The target was an HPt (histidine phosphotransfer) domain-containing protein from an unclassified Oleiphilus, and the sequence used may represent a single domain of it. The binder was a nanobody (VHH).

Target sequence: MIDIDALSARLGNNATIVEKILGIFTTQYDSGAPVFESAITSGNTEEIYHLAHSLKGALANMCADEDAAAAAELESAARSGEIPEAHLVSEMEARIRAINEQIHTHLG

Starting nanobody: QVQLVESGGGLVQAGGSLRLACIASGRTSRIQAAAWFRQAPGKEREFVAAIRRIDDSTYYGESVKGRFTISRDNAKNTVYLQMNRLKPEDTAVYFCAALTFYGFGVDEADQYAFWGQGTQVTVSS

In silico complex, binder last:
Amino acid sequence: MIDIDALSARLGNNATIVEKILGIFTTQYDSGAPVFESAITSGNTEEIYHLAHSLKGALANMCADEDAAAAAELESAARSGEIPEAHLVSEMEARIRAINEQIHTHLG
Amino acid sequence: QVQLVESGGGLVQAGGSLRLACIASGRTSRIQAAAWFRQAPGKEREFVAAIRRIDDSTYYGESVKGRFTISRDNAKNTVYLQMNRLKPEDTAVYFCAALTFYGFGVDEADQYAFWGQGTQVTVSS
């Protein structure tokens, strides 16, 4: 989950910028379709790597460190040329949904 | 996803100028920061400049501050690096990079998921 107070402190308590950063995430990750589905279906480990790497960075940037660690596991498998295990992907998708819900609740 | 292609490199005399361009394609609306890095032979990759989409804030490495200017043209999906008063020590391969989130550490190469192939800049004395 996002530590919104920590994120706000890093941004000098600028609520406008905080809300924009949260909106960037939902714009990219709240599309109604699972984030990794297409890349996993095609077996495209390079695409999985780029998705996981970008997601890890976005989550860490928003002070969602446990969720960023989950993305790092997917990234590590994909870097090795492997499809991540299904249960890790399912958990990551659940974390993304929970983060999107948190953001929507925060933005009203 | 996002593809980046650099252009504008070449050979130039010390004191001269070059303008590099980084043309983005693919899902370019997702780009939240773009940067230039450079790597000289036998050296580690060095941060040169970055620009954030959210507010057009710019950042420069100490060795180029005051000589280089980063800018972007949204209509062309292009980021420019204007390099003035070039020195032989500016000789390097210059890489464009992009990330799709805010990016607190715009000078940290390992944050960037998307990279161009690089363009050679050679500054002769």

The site lay on the target's helices and combined a hydrophobic patch (L7, L11, I21 and I24), a stretch of small residues (S54, G57 and A58), and the polar side chains of Q28, H50, H53 and N61. Residues are numbered sequentially along each chain, without an antibody numbering scheme. The starting nanobody engaged this surface mostly through CDR3, while CDR1 met target I24 and Q28 and CDR2 met target K20. All structures and changes in binding described here came from computational prediction, and none was measured experimentally. Each design was made from, and compared with, the best one so far, called the working design.

## Design 1: I54Y+F104W

The double mutation I54Y+F104W was predicted to weaken binding and was not kept. In the starting nanobody, I54 of CDR2 rested against target K20, while F104 of CDR3 packed against target L7, R10, L11 and N61 and hydrogen-bonded to N61 through its backbone. The mutant could not be placed reliably on the target. Both replacements added bulk, so crowding was plausible, but neither could be singled out.

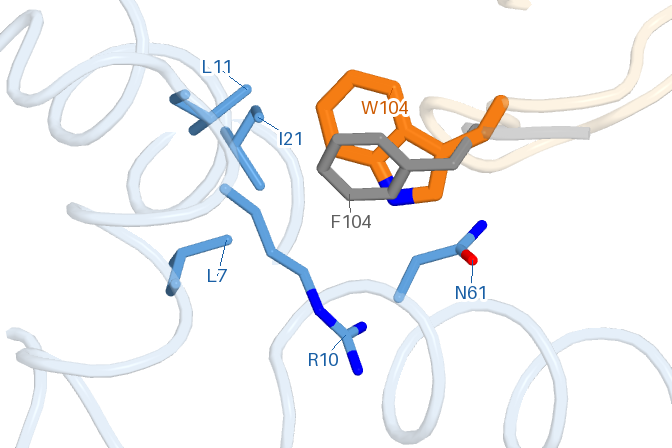
F104W is shown with the old side chain in gray, the new one in orange, and target L7, R10, L11, I21 and N61 in blue. The close-ups each come from a single predicted structure, whose polar contacts are dashed; a bond that most other predictions lack is treated as absent in the text.

## Design 2: R30Y+G103A

With R30Y+G103A, computed binding went up, and this became the working design. R30 of CDR1 had lain against target Q28 and hydrogen-bonded to its backbone, whereas tyrosine kept only the packing. In CDR3, G103 had formed a backbone hydrogen bond to target N61, which alanine merely grazed. These lost bonds did not explain the gain, and the contributions of the two mutations could not be separated.

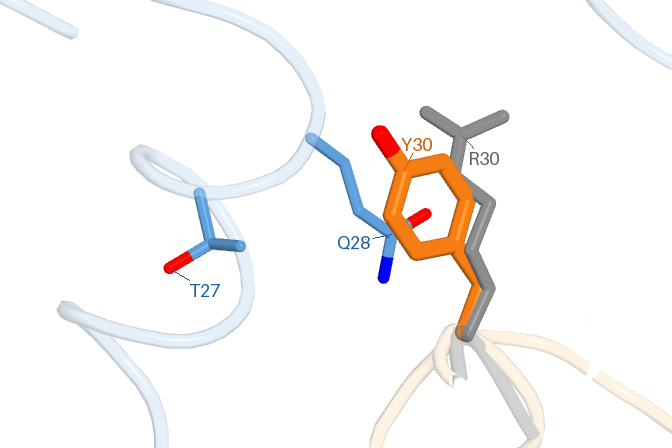
R30Y is shown beside target T27 and Q28.

## Design 3: A103M+F114L

A103M+F114L was predicted to be strongly deleterious and was discarded. Within CDR3, A103 had made only glancing contact with target N61, and F114 had packed against target H50. No dependable binding geometry emerged for the mutant. Methionine may have been too long for its position, or leucine a poor substitute for a ring against histidine, or both.

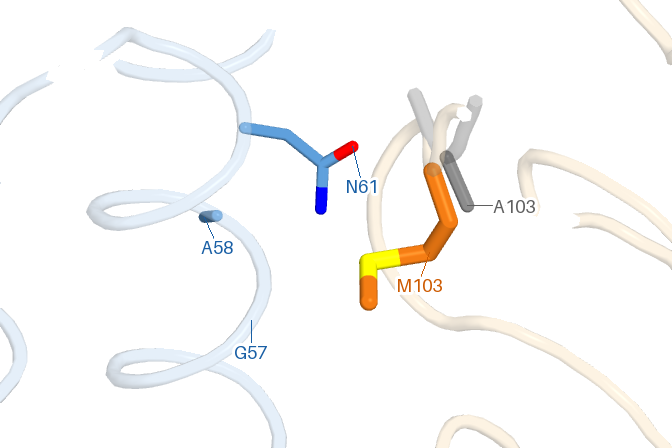
A103M is overlaid on the working design's pose, near target G57, A58 and N61.

## Design 4: F101L+F114N

The nanobody carrying F101L+F114N was predicted to bind far worse, leaving the working design unchanged. F101 of CDR3 had covered target S54, G57, A58 and N61, and F114 had met target H50. The mutant's contacts were too uncertain to interpret. Small residues leave a helix face open to a flat ring, which may have suited F101, although removing both rings together obscured their individual importance.

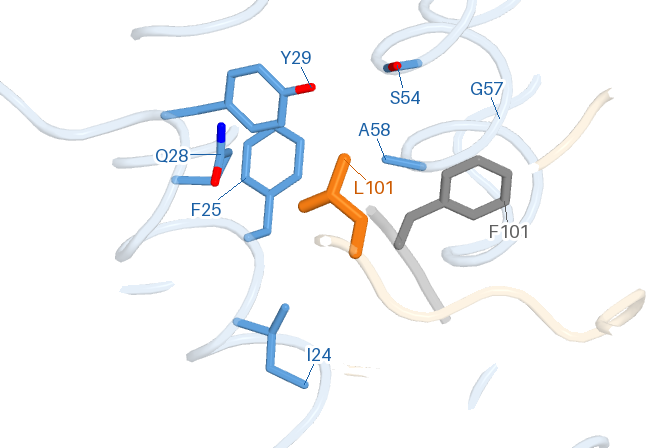
F101L is shown among target I24, F25, Q28, Y29, S54, G57 and A58.

## Design 5: Y30N

Y30N was predicted to boost binding and was carried forward alongside G103A. Asparagine packed against target Q28, as tyrosine had, so an aromatic ring was evidently dispensable at this CDR1 position. A compact, neutral amide may have been a better neighbor for the polar glutamine, but no new hydrogen bond appeared to account for the improvement.

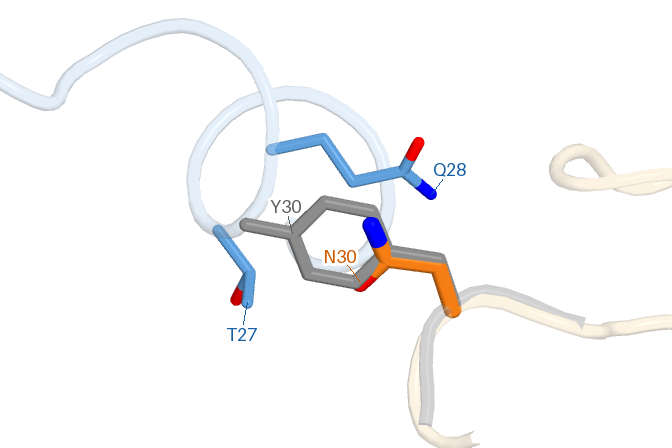
Y30N is shown next to target T27 and Q28.

## Design 6: T100P+Y112L

Computed binding went down sharply with T100P+Y112L, and neither CDR3 mutation was retained. The backbone of T100 had hydrogen-bonded to target Q28, while Y112 had only brushed target H53. The mutant had no well-defined placement. Proline restricts backbone geometry and lacks an amide hydrogen, so it may have distorted the loop, though a structural role for Y112 could not be excluded.

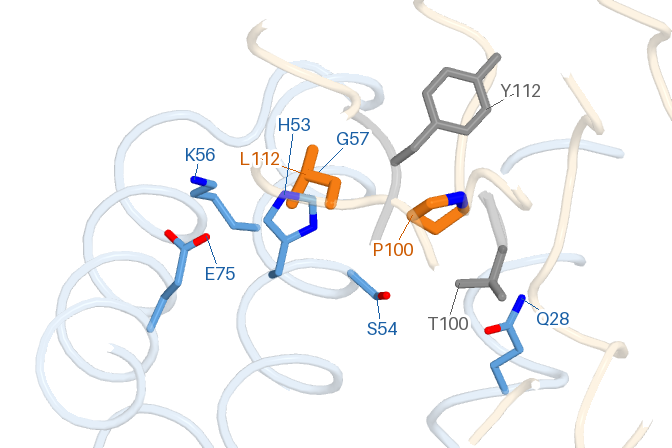
T100P+Y112L is superimposed on the working design's pose, with target residues including Q28, H53 and S54.

## Design 7: N30K

N30K was predicted to diminish binding, so asparagine stayed. Lysine still lay against target Q28, and the contacts alone did not explain the decline. Asparagine had now outperformed both tyrosine and lysine in direct comparisons, suggesting that a short polar side chain suited this position better than a bulky ring or a long, charged chain.

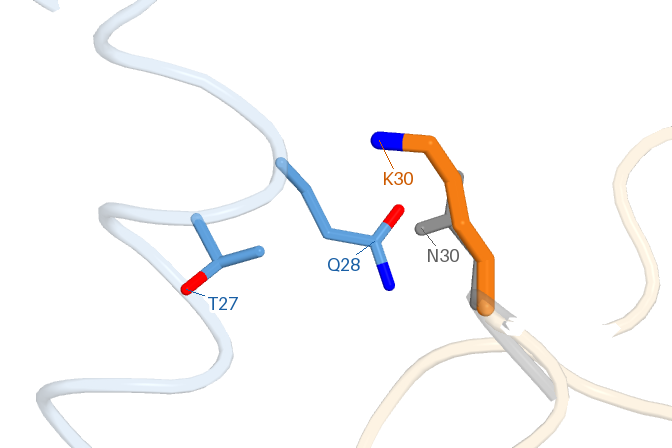
N30K is shown alongside target T27 and Q28.

## Design 8: F101Q+Y102E

F101Q+Y102E was predicted to weaken binding greatly and was set aside. In the working design, F101 lay across target S54, G57, A58 and N61, and its CDR3 neighbor Y102 packed against target L11 and I21. No trustworthy complex was obtained after the change. Burying an amide and a carboxylate against largely nonpolar surfaces would cost them their contacts with water, a likely reason for the combined loss.

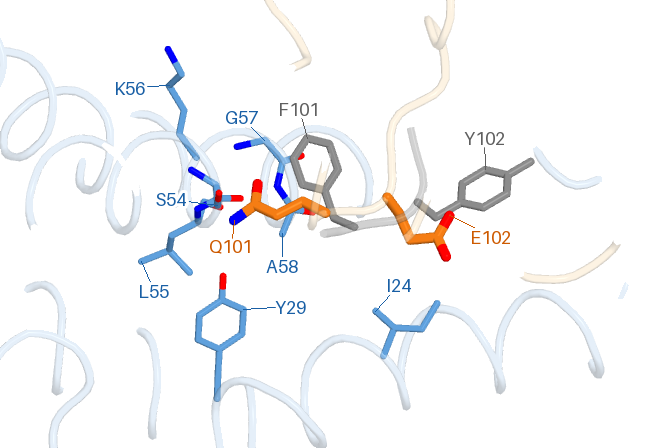
F101Q+Y102E is laid onto the working design's pose, near target residues including I24, S54, G57 and A58.

## Design 9: F114L

On its own, F114L was predicted to be highly deleterious, and it was rejected. Phenylalanine had packed against target H50, but leucine made no consistent contact with the target. Elsewhere, nanobody Q111 lost a hydrogen bond to target N61, while nanobody Y102 gained one to that residue through its backbone. Hydrophobicity alone thus seemed insufficient at position 114, perhaps because a flat ring reached the histidine more effectively. This mutation could also have sufficed to cause the loss in design 3, leaving the effect of A103M unknown.

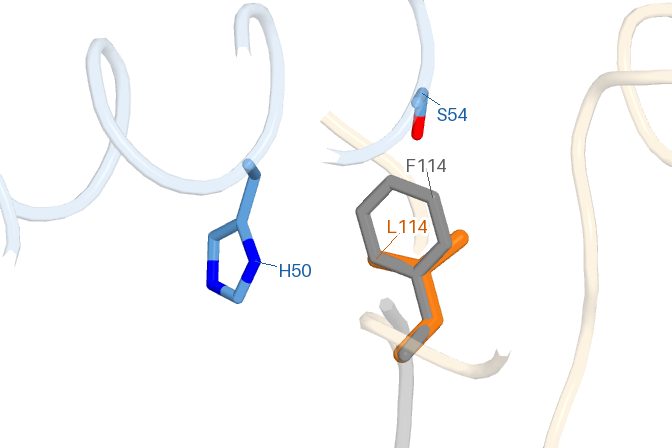
F114L is shown with target H50 and S54.

## Design 10: T100M

With T100M, the nanobody was predicted to bind much worse, and threonine was retained. The backbone hydrogen bond to target Q28 survived, but the adjacent nanobody residue F101 left target S54 and G57 and met I21, I24 and F25 instead. The longer methionine apparently displaced its neighbor's ring, and the new hydrophobic contacts did not compensate. A residue that binds through its backbone can therefore still depend on its side chain, possibly to position the loop.

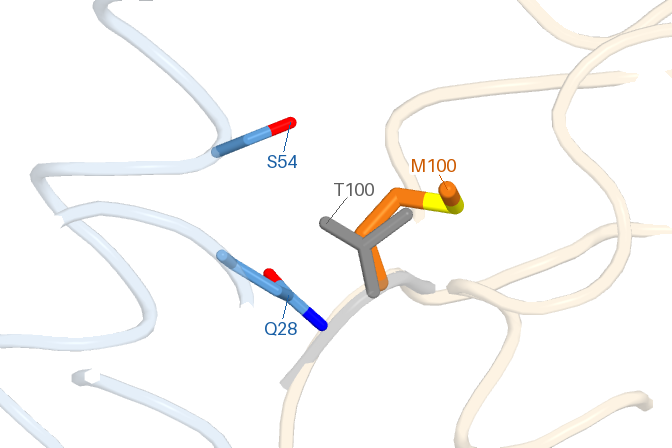
T100M is shown near target Q28 and S54.

## Design 11: Y102N

Y102N was predicted to diminish binding severely and was not adopted. Tyrosine had rested on target L11 and I21, whereas the asparagine mutant could not be positioned with any certainty. A short, polar amide was probably unable to cover these aliphatic side chains. The same exchange had been favorable at position 30, where the partner was a glutamine, illustrating how a substitution depends on the surface it faces.

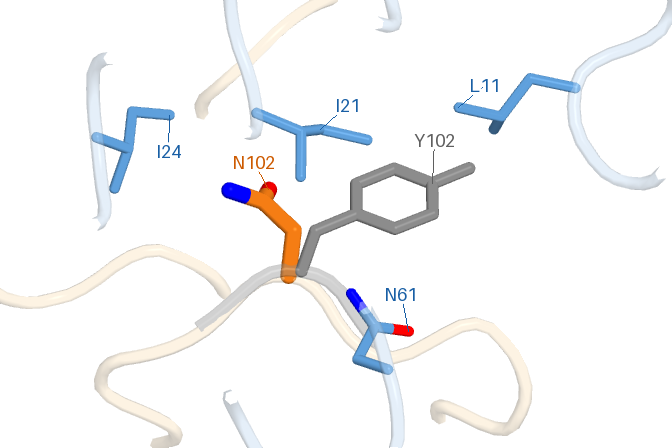
Y102N is shown with target L11, I21, I24 and N61.

## Design 12: T100S+Y102D

For T100S+Y102D, computed binding went down steeply, and the working design stood. The prediction left unresolved what became of the backbone bond from T100 to target Q28 and the packing of Y102 against target L11 and I21. Placing aspartate against that hydrophobic patch was a likely liability, consistent with Y102N. Whether serine was tolerated at position 100 could not be judged.

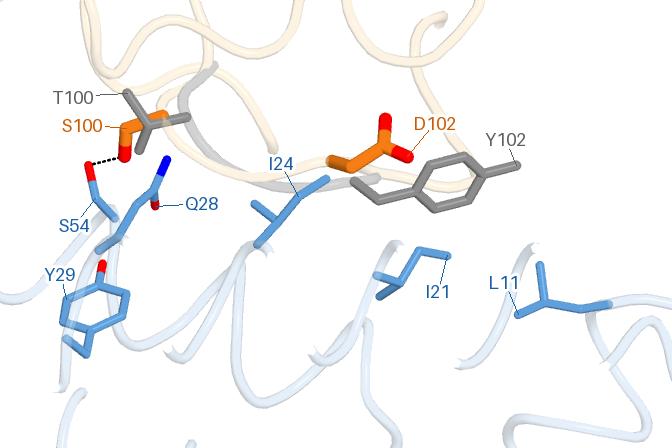
T100S+Y102D is shown among target L11, I21, I24, Q28, Y29 and S54.

## Design 13: A103S+A109E

A103S+A109E was predicted to strengthen binding, and both CDR3 mutations joined N30 in the working design. Serine, like alanine before it, only skimmed target N61, and position 109 had no persistent target contact before or after. Direct contacts therefore offered no explanation. The more polar side chains may have favored a suitable loop conformation, but neither could be credited individually.

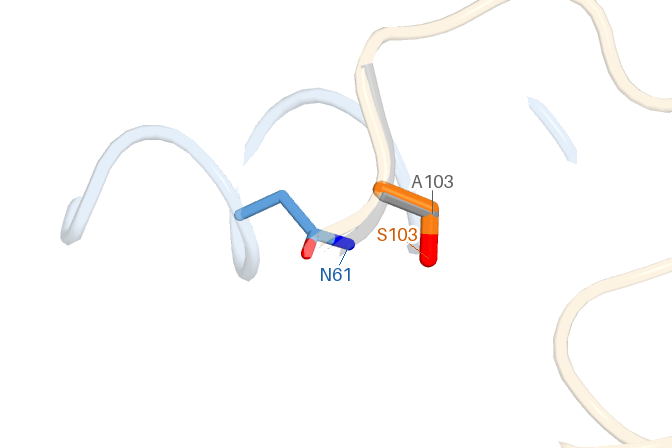
A103S is shown beside target N61.

## Design 14: F104N

The F104N mutant was predicted to bind far worse and was dropped. Asparagine preserved the packing against target R10 and the backbone hydrogen bond to target N61, and it added a side-chain hydrogen bond to N61. However, it gave up the ring's packing against target L7, L11 and N61. Covering the leucines appeared to be worth considerably more than the added polar interaction.

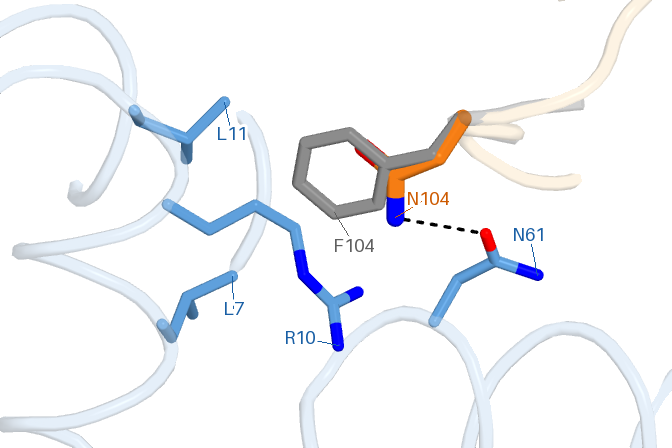
F104N is shown against target L7, R10, L11 and N61.

## Design 15: T100I+A113V

T100I+A113V was predicted to be markedly deleterious and was not carried forward. T100 had bonded to target Q28 through its backbone, while A113 of CDR3 had packed against target H53 and made a backbone hydrogen bond to target H50. The mutant yielded no reliable arrangement of the chains. Backbone hydrogen bonds require a close approach, which either enlarged side chain might have obstructed.

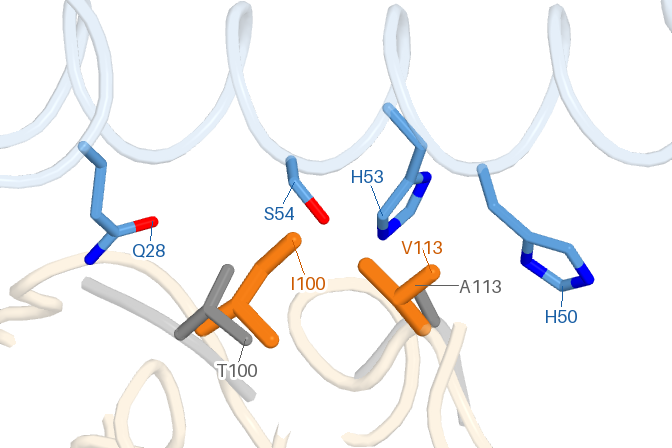
T100I+A113V is overlaid on the working design's pose, with target Q28, H50, H53 and S54.

## Design 16: T100F+F104D

T100F+F104D was predicted to weaken binding substantially, and both mutations were discarded. Beforehand, T100 had hydrogen-bonded to target Q28 and F104 had covered target L7, R10, L11 and N61; afterwards, the nanobody's position was uncertain. The result agreed with the single mutations T100M and F104N, since this design both enlarged residue 100 and replaced the ring at 104 with a short, hydrophilic side chain. Either change might have been enough.

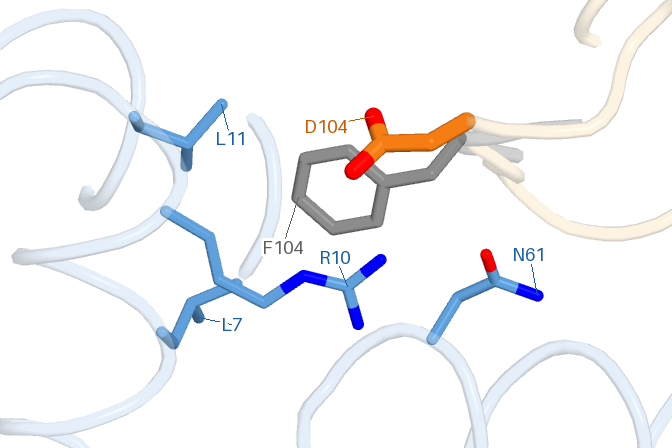
F104D is superimposed on the working design's pose, beside target L7, R10, L11 and N61.

## Design 17: F101H

Computed binding went down with F101H, and phenylalanine was kept. Histidine maintained contact with target G57, A58 and N61 but no longer reached S54. Its smaller, more polar ring seemed to reproduce only part of the packing. The loss was milder than in the designs containing F101L or F101Q, although each of those carried a second mutation.

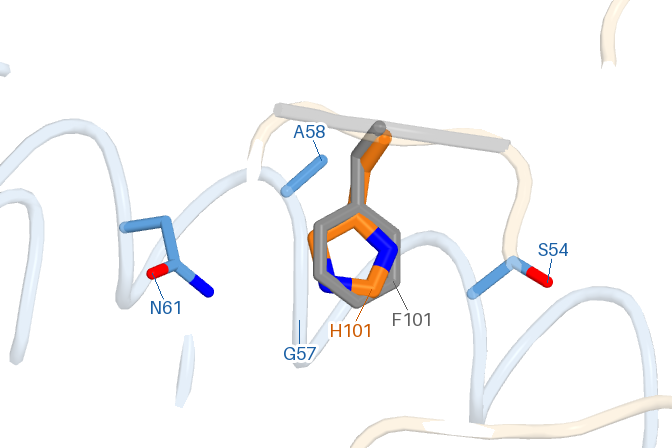
F101H is shown with target S54, G57, A58 and N61.

## The final design and the preferences of the site

The best design overall was design 13, which differed from the start by R30N+G103S+A109E. It was predicted to bind far better than the starting nanobody, and its interface was modelled with confidence.

Final nanobody: QVQLVESGGGLVQAGGSLRLACIASGRTSNIQAAAWFRQAPGKEREFVAAIRRIDDSTYYGESVKGRFTISRDNAKNTVYLQMNRLKPEDTAVYFCAALTFYSFGVDEEDQYAFWGQGTQVTVSS

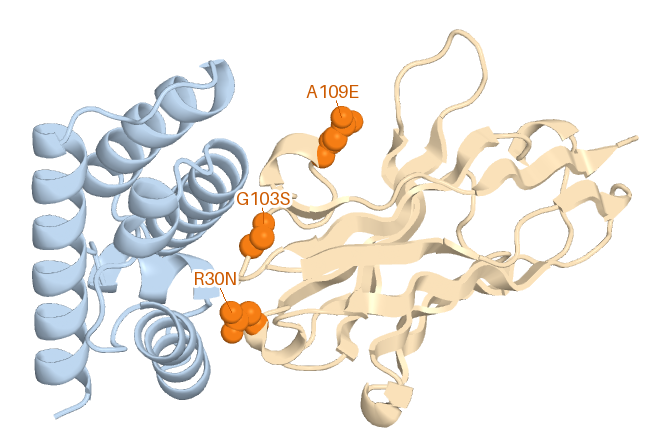
The final complex is shown with the target in pale blue, the nanobody in pale orange, and the side chains changed by R30N+G103S+A109E as orange spheres.

The predictions favored a binder built around the aromatic residues of CDR3: F101 over target S54, G57, A58 and N61; Y102 on target L11 and I21; F104 against target L7, R10, L11 and N61; and F114 on target H50. Around these rings, the backbones of nanobody T100, F104, D110 and A113 hydrogen-bonded to target Q28, N61, H53 and H50, respectively, and nanobody Q111 bonded to target N61. Nanobody Q1, Q32 and I54 added packing against target L51, I24 and K20, respectively, though none was tested alone.

The computed gains came from outside this aromatic core. Asparagine was preferred at position 30, facing target Q28, and serine at 103 with glutamate at 109 was favorable as a pair. The predictions also favored keeping threonine at 100 and, less certainly, alanine at 113. They argued against polar replacements at 101, 102 and 104, leucine at 114, and added bulk at 100. Neither a new hydrogen bond nor new hydrophobic contacts made up for removing or displacing one of the central rings.